# Reading a minibinder's interface with a hydrogenase maturation protease

The surface this binder covers, on a hydrogenase maturation protease from Chromatiaceae, is part helix and part loop, with hydrophobic side chains lying among charged groups and exposed backbone. The binder has 78 residues and meets this surface with its second and third helices.

Target sequence: MTGSRTAGTKVLIIGYGSPIRGDDAIGPLVADRLEREGVPYGVAVISRHILTAELVADLVEHDRVIFLDAAVDGPPGEVRCRQLAPDASAMSTMAHFLDPRELLAWCETLYGQVPETFLVSACGTSFDYANYSLTPDAEAAMEPMIERVRQLIAQPAPI

Starting binder: SLAQEFKDYLNELREMLAENDFSVEELEQIAAEAHAEFVKLKLAAPDEDAEQILKDYGEFQVEHFEIKGKRVFEDRAQ

Co-folded model of the target and the binder:
């Protein structure tokens, strides 16, 4: 009787990016920090350096998906949030090799359903190999990114 | 079948990866080539072959680029 109203929105957070290419690490770092700080019941967190094809099964099991990534254009440290739609021809601007929109296209094709999906990103300025440090602007973007993610977690489910 | 052809391709890559100690840049090139091959299979996607292709590709990525790539990246970063 009350199960559907008490089930809550299932949310999946995926931070992705290379841990050795400077600001490209911001996605996994924010994901790791969210997990350490704690997330509400019904929220899962994954940290990856690349997006992998089996994640399609995880995506379709959730009502909302939040990808965390670095952006390569824009003011250093600017946090952006976009709602994503499936796009089978999407190509990543960083060498992550699968794009979130590509994964959503497979969700649609195989399962006939697509989770409500957002991309939260911060504009980075340094992506050199063998760099384990965030730039100061990227470091400062972590808190705004976390705040945006928590707002999306709390957002009511769409009709 | 497209799923078997792709699996055979991935096994060829597994052999090459086992026999060589590739740089970070070379691993990224191999990952990009595997992705391009995976993209070619998109048009055949909506059947049982599609699910098998996703499973096989994801398993390959985790074995060689999520886990192994992390170790290689760490070694090269020293």

All structures and binding outcomes here are computed, not measured. Each candidate mutates the reference, the best binder so far, and only a predicted improvement is carried forward.

## Polar contacts and their neighbours

Q: Is serine in place of Glu66 likely to strengthen binding?

A: No, predicted binding is far weaker. Glu66, on the third helix, lies against target Arg48 and His49 and hydrogen bonds to the latter's backbone. Serine may be too short to reach, though this candidate yields no reliable pose to inspect.

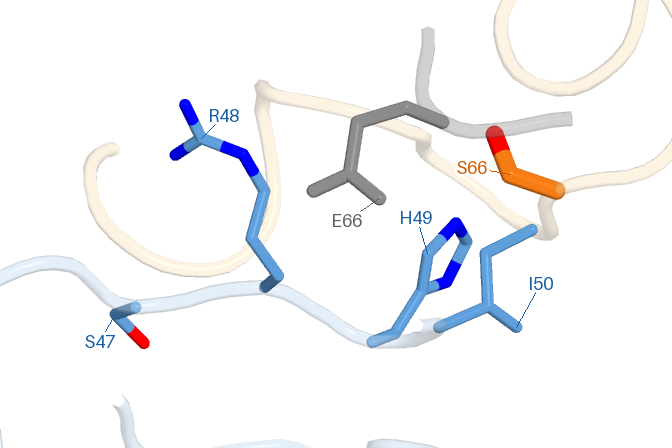
Serine (orange) in place of Glu66 (gray), with target Arg48, His49 and Ile50 (blue). In every panel, a dashed line is a polar contact in that particular model; the text follows the consensus of the predictions, so the two can differ.

Q: Does tyrosine in place of His35 compromise binding?

A: Yes, severely, in the prediction. His35, on the second helix, touches target Leu98 and hydrogen bonds to target Glu102. The mutant cannot be placed with confidence; perhaps the larger ring cannot keep that geometry.

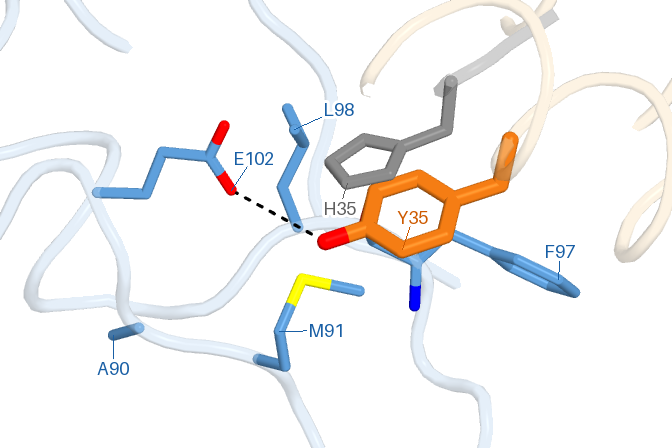
Tyrosine in place of His35, with target Phe97, Leu98 and Glu102.

Q: Should tyrosine in place of Phe65 be considered a gain-of-binding mutation?

A: Yes, the predicted gain is large, and this becomes the reference. Phenylalanine rests on target Ile50; tyrosine also packs against target His49 and hydrogen bonds to it. The binder shifts, losing some contacts but bringing its Phe38 and Leu54 onto target Ala53 and its Ala50 onto target Leu110. The new seating may matter more than the hydrogen bond.

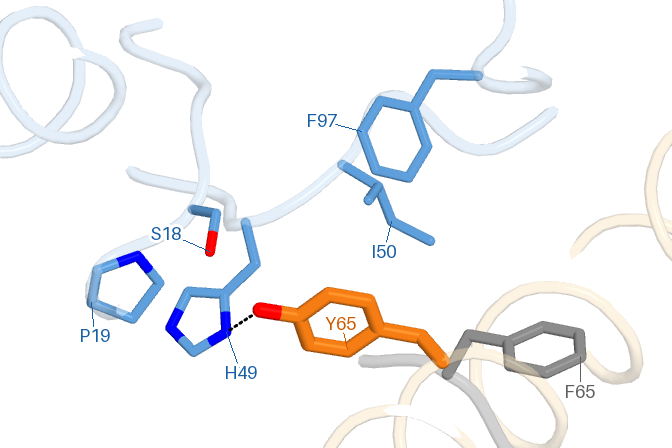
Tyrosine in place of Phe65, with target His49, Ile50 and Phe97.

Q: Would alanine in place of Lys42 make binding weaker or stronger?

A: Stronger, by prediction, and the mutation is kept. In the reference, lysine touches target Ala88, Ala105 and Trp106; alanine retains only Trp106. Binder Val39 and Leu43 now reach that tryptophan, and binder Glu51 meets target Tyr111, while a few other contacts lapse. A small side chain plausibly lets the second helix settle around the indole ring.

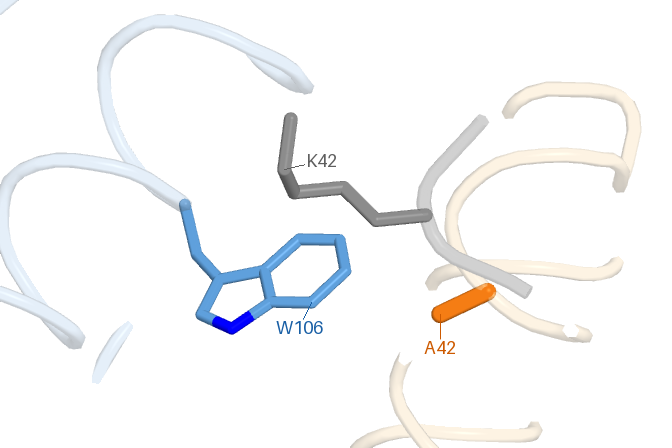
Alanine in place of Lys42 beside target Trp106, with the old binder laid onto the new pose.

## Outer loops and the centre

Q: Is glutamine in place of Val72 likely to strengthen binding?

A: No, it is predicted to be neutral. Both side chains lean on target Tyr129, suggesting that this loop contact does not require a purely hydrophobic partner.

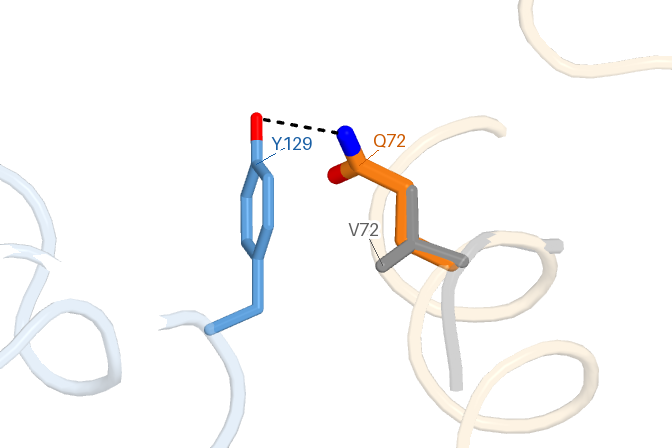
Glutamine in place of Val72, with target Tyr129.

Q: Does leucine in place of Ala31 compromise binding?

A: No, modelled binding is about the same. Alanine has no consistent partner here, and leucine only grazes target His96, probably burying too little surface to matter.

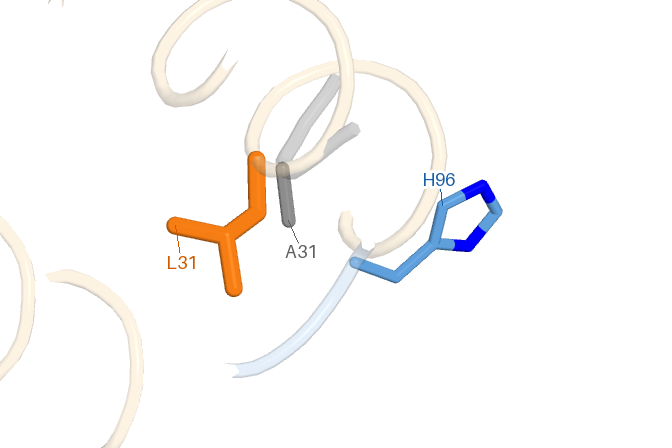
Leucine in place of Ala31, with target His96.

Q: Should tyrosine in place of Glu28, with histidine in place of Gly58, count as a gain?

A: No, the predicted loss is large, and no dependable pose emerges. In the reference, Glu28 brushes target Met94, while Gly58 skims target Thr52, Ala53 and Glu54 at the centre of the site. A ring replacing glycine could force the surfaces apart, but neither mutation is tested alone.

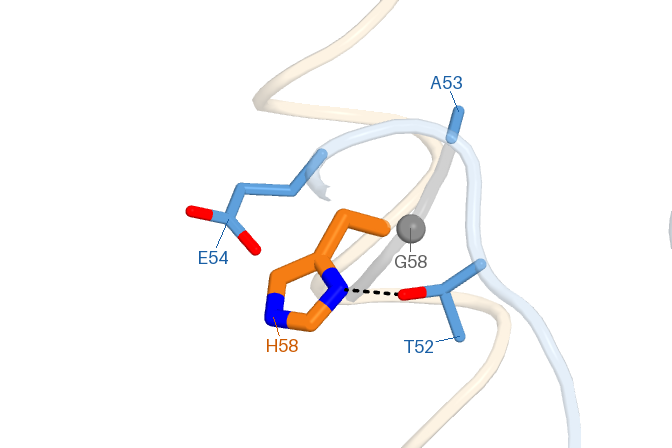
Histidine in place of Gly58, with target Thr52, Ala53 and Glu54.

## The target helix bearing Trp106 and Leu110

Q: Would leucine in place of Asp47, with asparagine in place of Gly69, bind more weakly or more strongly?

A: More strongly, as computed, and both join the reference. Aspartate hardly reaches target Leu110, whereas leucine lies against both Leu110 and Tyr111, a plausible fit for their nonpolar surfaces. Unlike glycine, Asn69 lightly touches target Ile20 and Tyr129, and binder Phe73 settles onto target Ile20 and Ala130. Either mutation, or both, could be responsible.

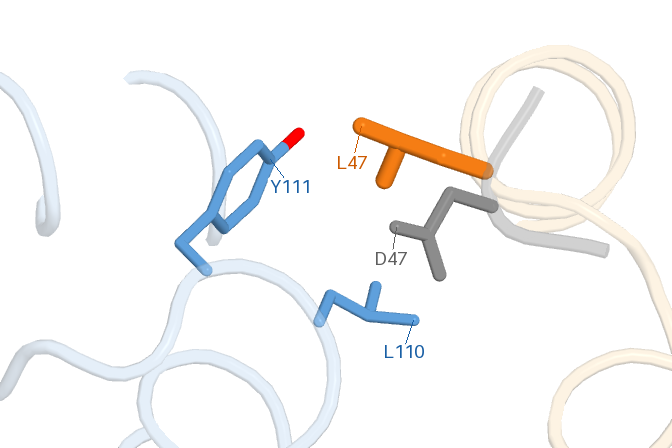
Leucine in place of Asp47, with target Leu110 and Tyr111.

Q: Is phenylalanine in place of Val39 likely to strengthen binding?

A: No, little change is expected. Both residues contact target Trp106, and binder Tyr65 picks up target Phe97 without evident benefit. Valine seems to supply enough hydrophobic surface already.

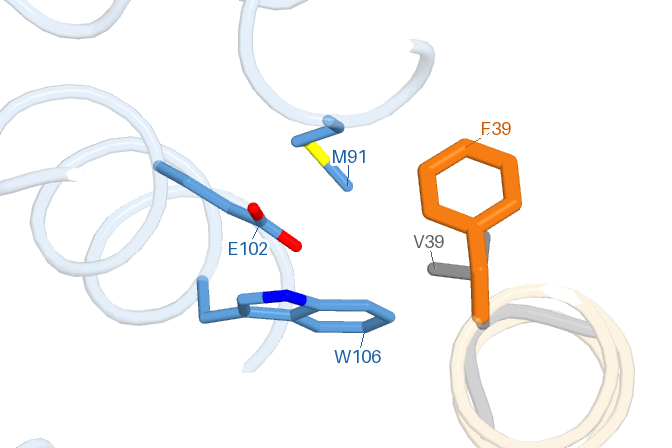
Phenylalanine in place of Val39, with target Met91, Glu102 and Trp106.

## The target loop around His96

Q: Does valine in place of Ala31, with leucine in place of Lys68, compromise binding?

A: No, predicted binding holds level. Valine firms up alanine's faint contact with target His96, and position 68 has no regular partner either way. Binder His35 trades packing against target Glu102 for Leu98, and binder Tyr65 reaches target Phe97.

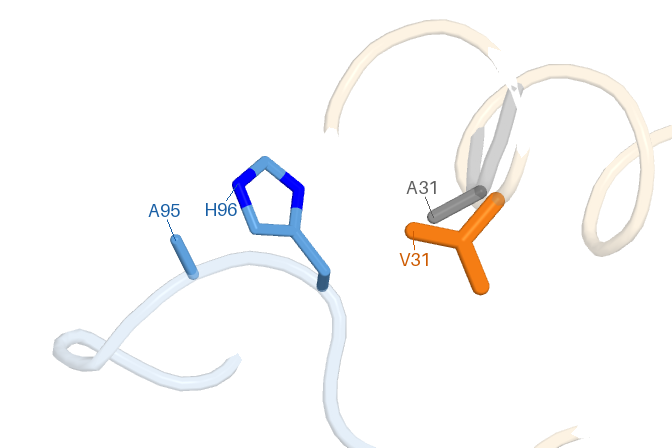
Valine in place of Ala31, with target Ala95 and His96.

Q: Should asparagine in place of Ala31, with phenylalanine in place of Tyr65, count as a gain?

A: No, the pair computes as neutral. Asparagine hydrogen bonds to the backbone of target His96, while phenylalanine keeps target His49 and Ile50 and adds Phe97. Tyr65 no longer shows its hydrogen bond in this reference, so the hydroxyl may be dispensable by now, or asparagine may offset its loss.

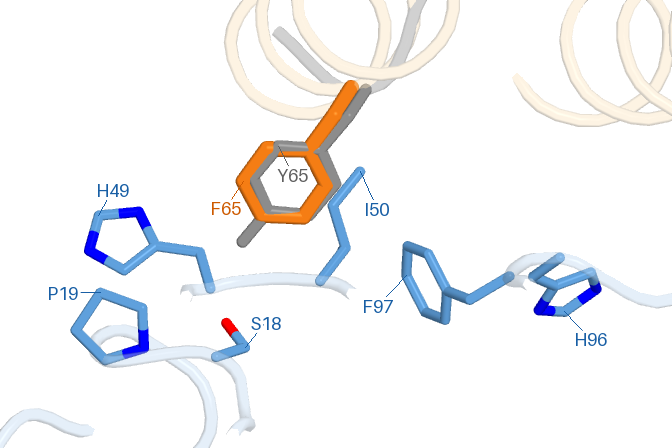
Phenylalanine in place of Tyr65, with target His49, Ile50 and Phe97.

Q: Would valine in place of Ala32 make binding weaker or stronger?

A: Probably neither; the predictions are roughly equal. Alanine just reaches target Ala95 and valine finds no lasting contact, so this position appears peripheral.

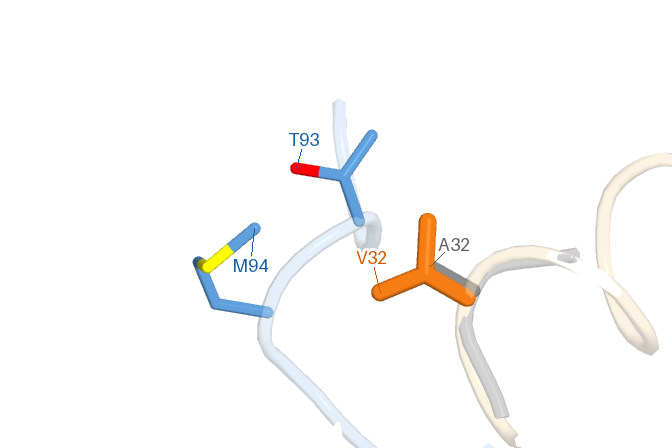
Valine in place of Ala32, with target Thr93 and Met94.

Q: Is isoleucine in place of Glu28 likely to strengthen binding?

A: No, the modelled effect is neutral. Glutamate has no stable partner in this reference, while isoleucine rests against target His96. Again, added contact with this loop brings no clear reward.

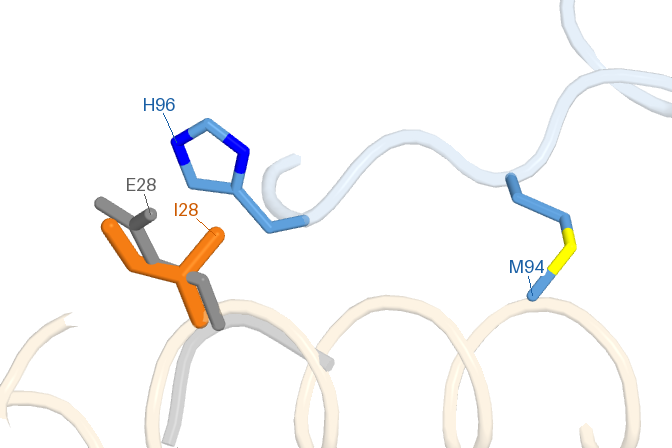
Isoleucine in place of Glu28, with target Met94 and His96.

## Along the binder's third helix

Q: Does lysine in place of Leu47, with leucine in place of Arg76, compromise binding?

A: No, binding is predicted to stay much the same. Lysine gives up target Leu110 but keeps Tyr111, perhaps through its long hydrocarbon stem. Leu76 has less contact with target Tyr129 than arginine does, and binder His35 gains target Met91. Leucine is apparently not essential at position 47.

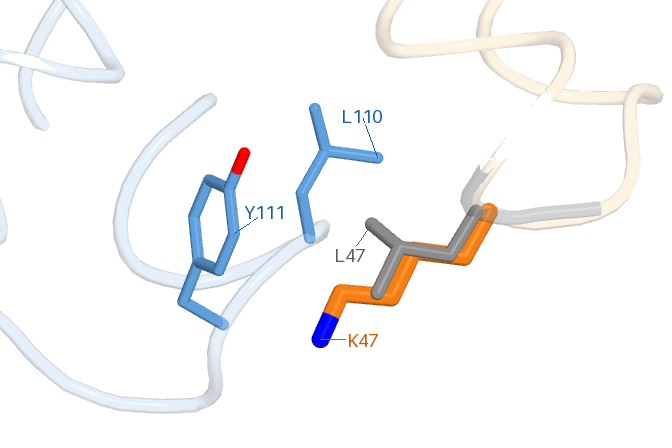
Lysine in place of Leu47, with target Leu110 and Tyr111.

Q: Should phenylalanine in place of Leu47, with proline in place of Leu54, count as a gain?

A: No, it loses predicted binding. Phenylalanine leaves target Tyr111 and scarcely meets Leu110. Proline keeps target Ala53 and Val56 and adds a backbone hydrogen bond with target Glu54, but loses Leu110. Binder Glu51 also parts from target Tyr111, and binder His35 stops packing against target Glu102. Proline may distort the helix, although phenylalanine could share the blame.

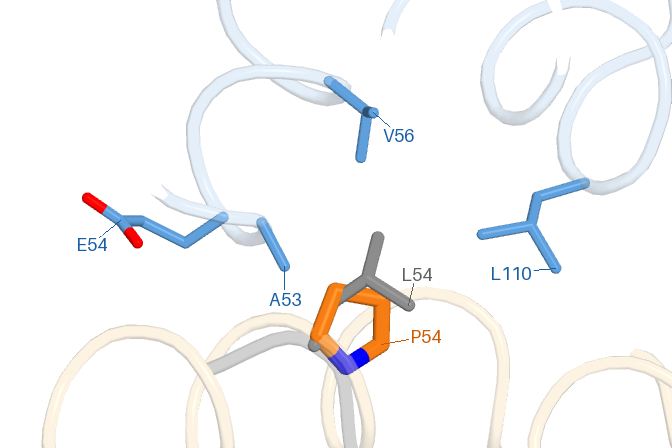
Proline in place of Leu54, with target Ala53, Glu54, Val56 and Leu110.

Q: Would leucine in place of Phe73 make binding weaker or stronger?

A: Neither, as far as the prediction shows. Leucine covers target Ile20 and Ala130 as phenylalanine does, suggesting that hydrophobic bulk suffices without an aromatic ring.

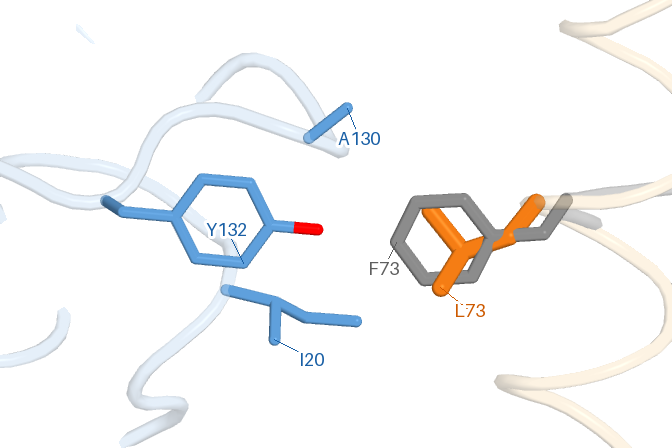
Leucine in place of Phe73, with target Ile20, Ala130 and Tyr132.

Q: Is tyrosine in place of Lys68 likely to strengthen binding?

A: No, it is expected to be neutral. Lysine makes no persistent contact, and tyrosine only glances off target Tyr129, presumably too lightly to help.

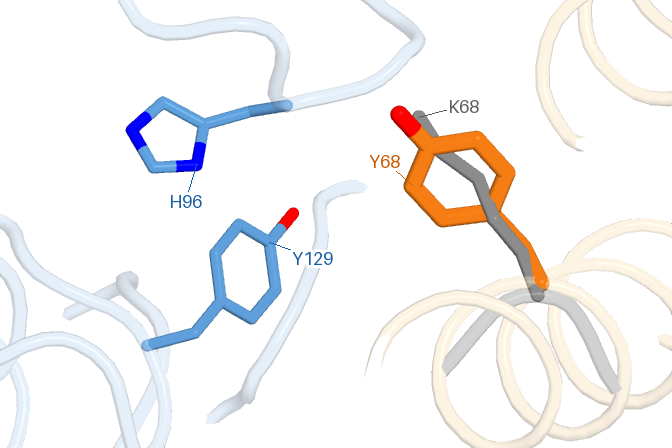
Tyrosine in place of Lys68, with target His96 and Tyr129.

## The whole interface

The best design carries tyrosine in place of Phe65, alanine in place of Lys42, leucine in place of Asp47 and asparagine in place of Gly69. Its modelled interface is confident, and its predicted binding is far better than the starting binder's.

Final binder: SLAQEFKDYLNELREMLAENDFSVEELEQIAAEAHAEFVKLALAAPLEDAEQILKDYGEFQVEHYEIKNKRVFEDRAQ

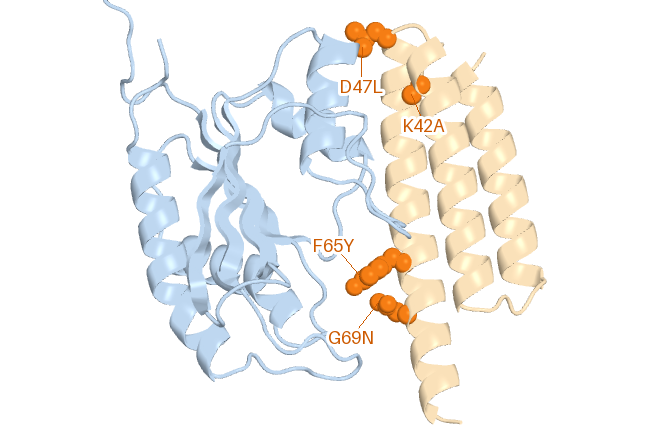
The final complex, with the target pale blue, the binder pale orange and side chains that differ from the start as orange spheres.

The predictions favor hydrophobic cover for the target's helices. Binder Phe38, Val39, Ala42 and Leu43 gather around target Trp106, with alanine preferred to lysine at 42. Binder Leu47, Ala50 and Leu54 cover target Leu110, and binder Glu51 hydrogen bonds to target Tyr111. Over the loops, they favor an aromatic ring at binder position 65, against target His49 and Ile50, with tyrosine the better supported choice. Either phenylalanine or leucine serves at binder position 73, against target Ile20.

Among polar residues, the predictions favor keeping binder His35 opposite target Glu102, and keeping binder Glu66, although its early contacts are absent from the final model. Binder Gln61 hydrogen bonds to the backbone of target Leu51 and Ala53, but its importance is untested.

Extra contact with target His96 or Tyr129 earns little. The predictions disfavor tyrosine at binder position 35, serine at 66 and, on the evidence of paired mutations only, bulk at 58 and proline at 54.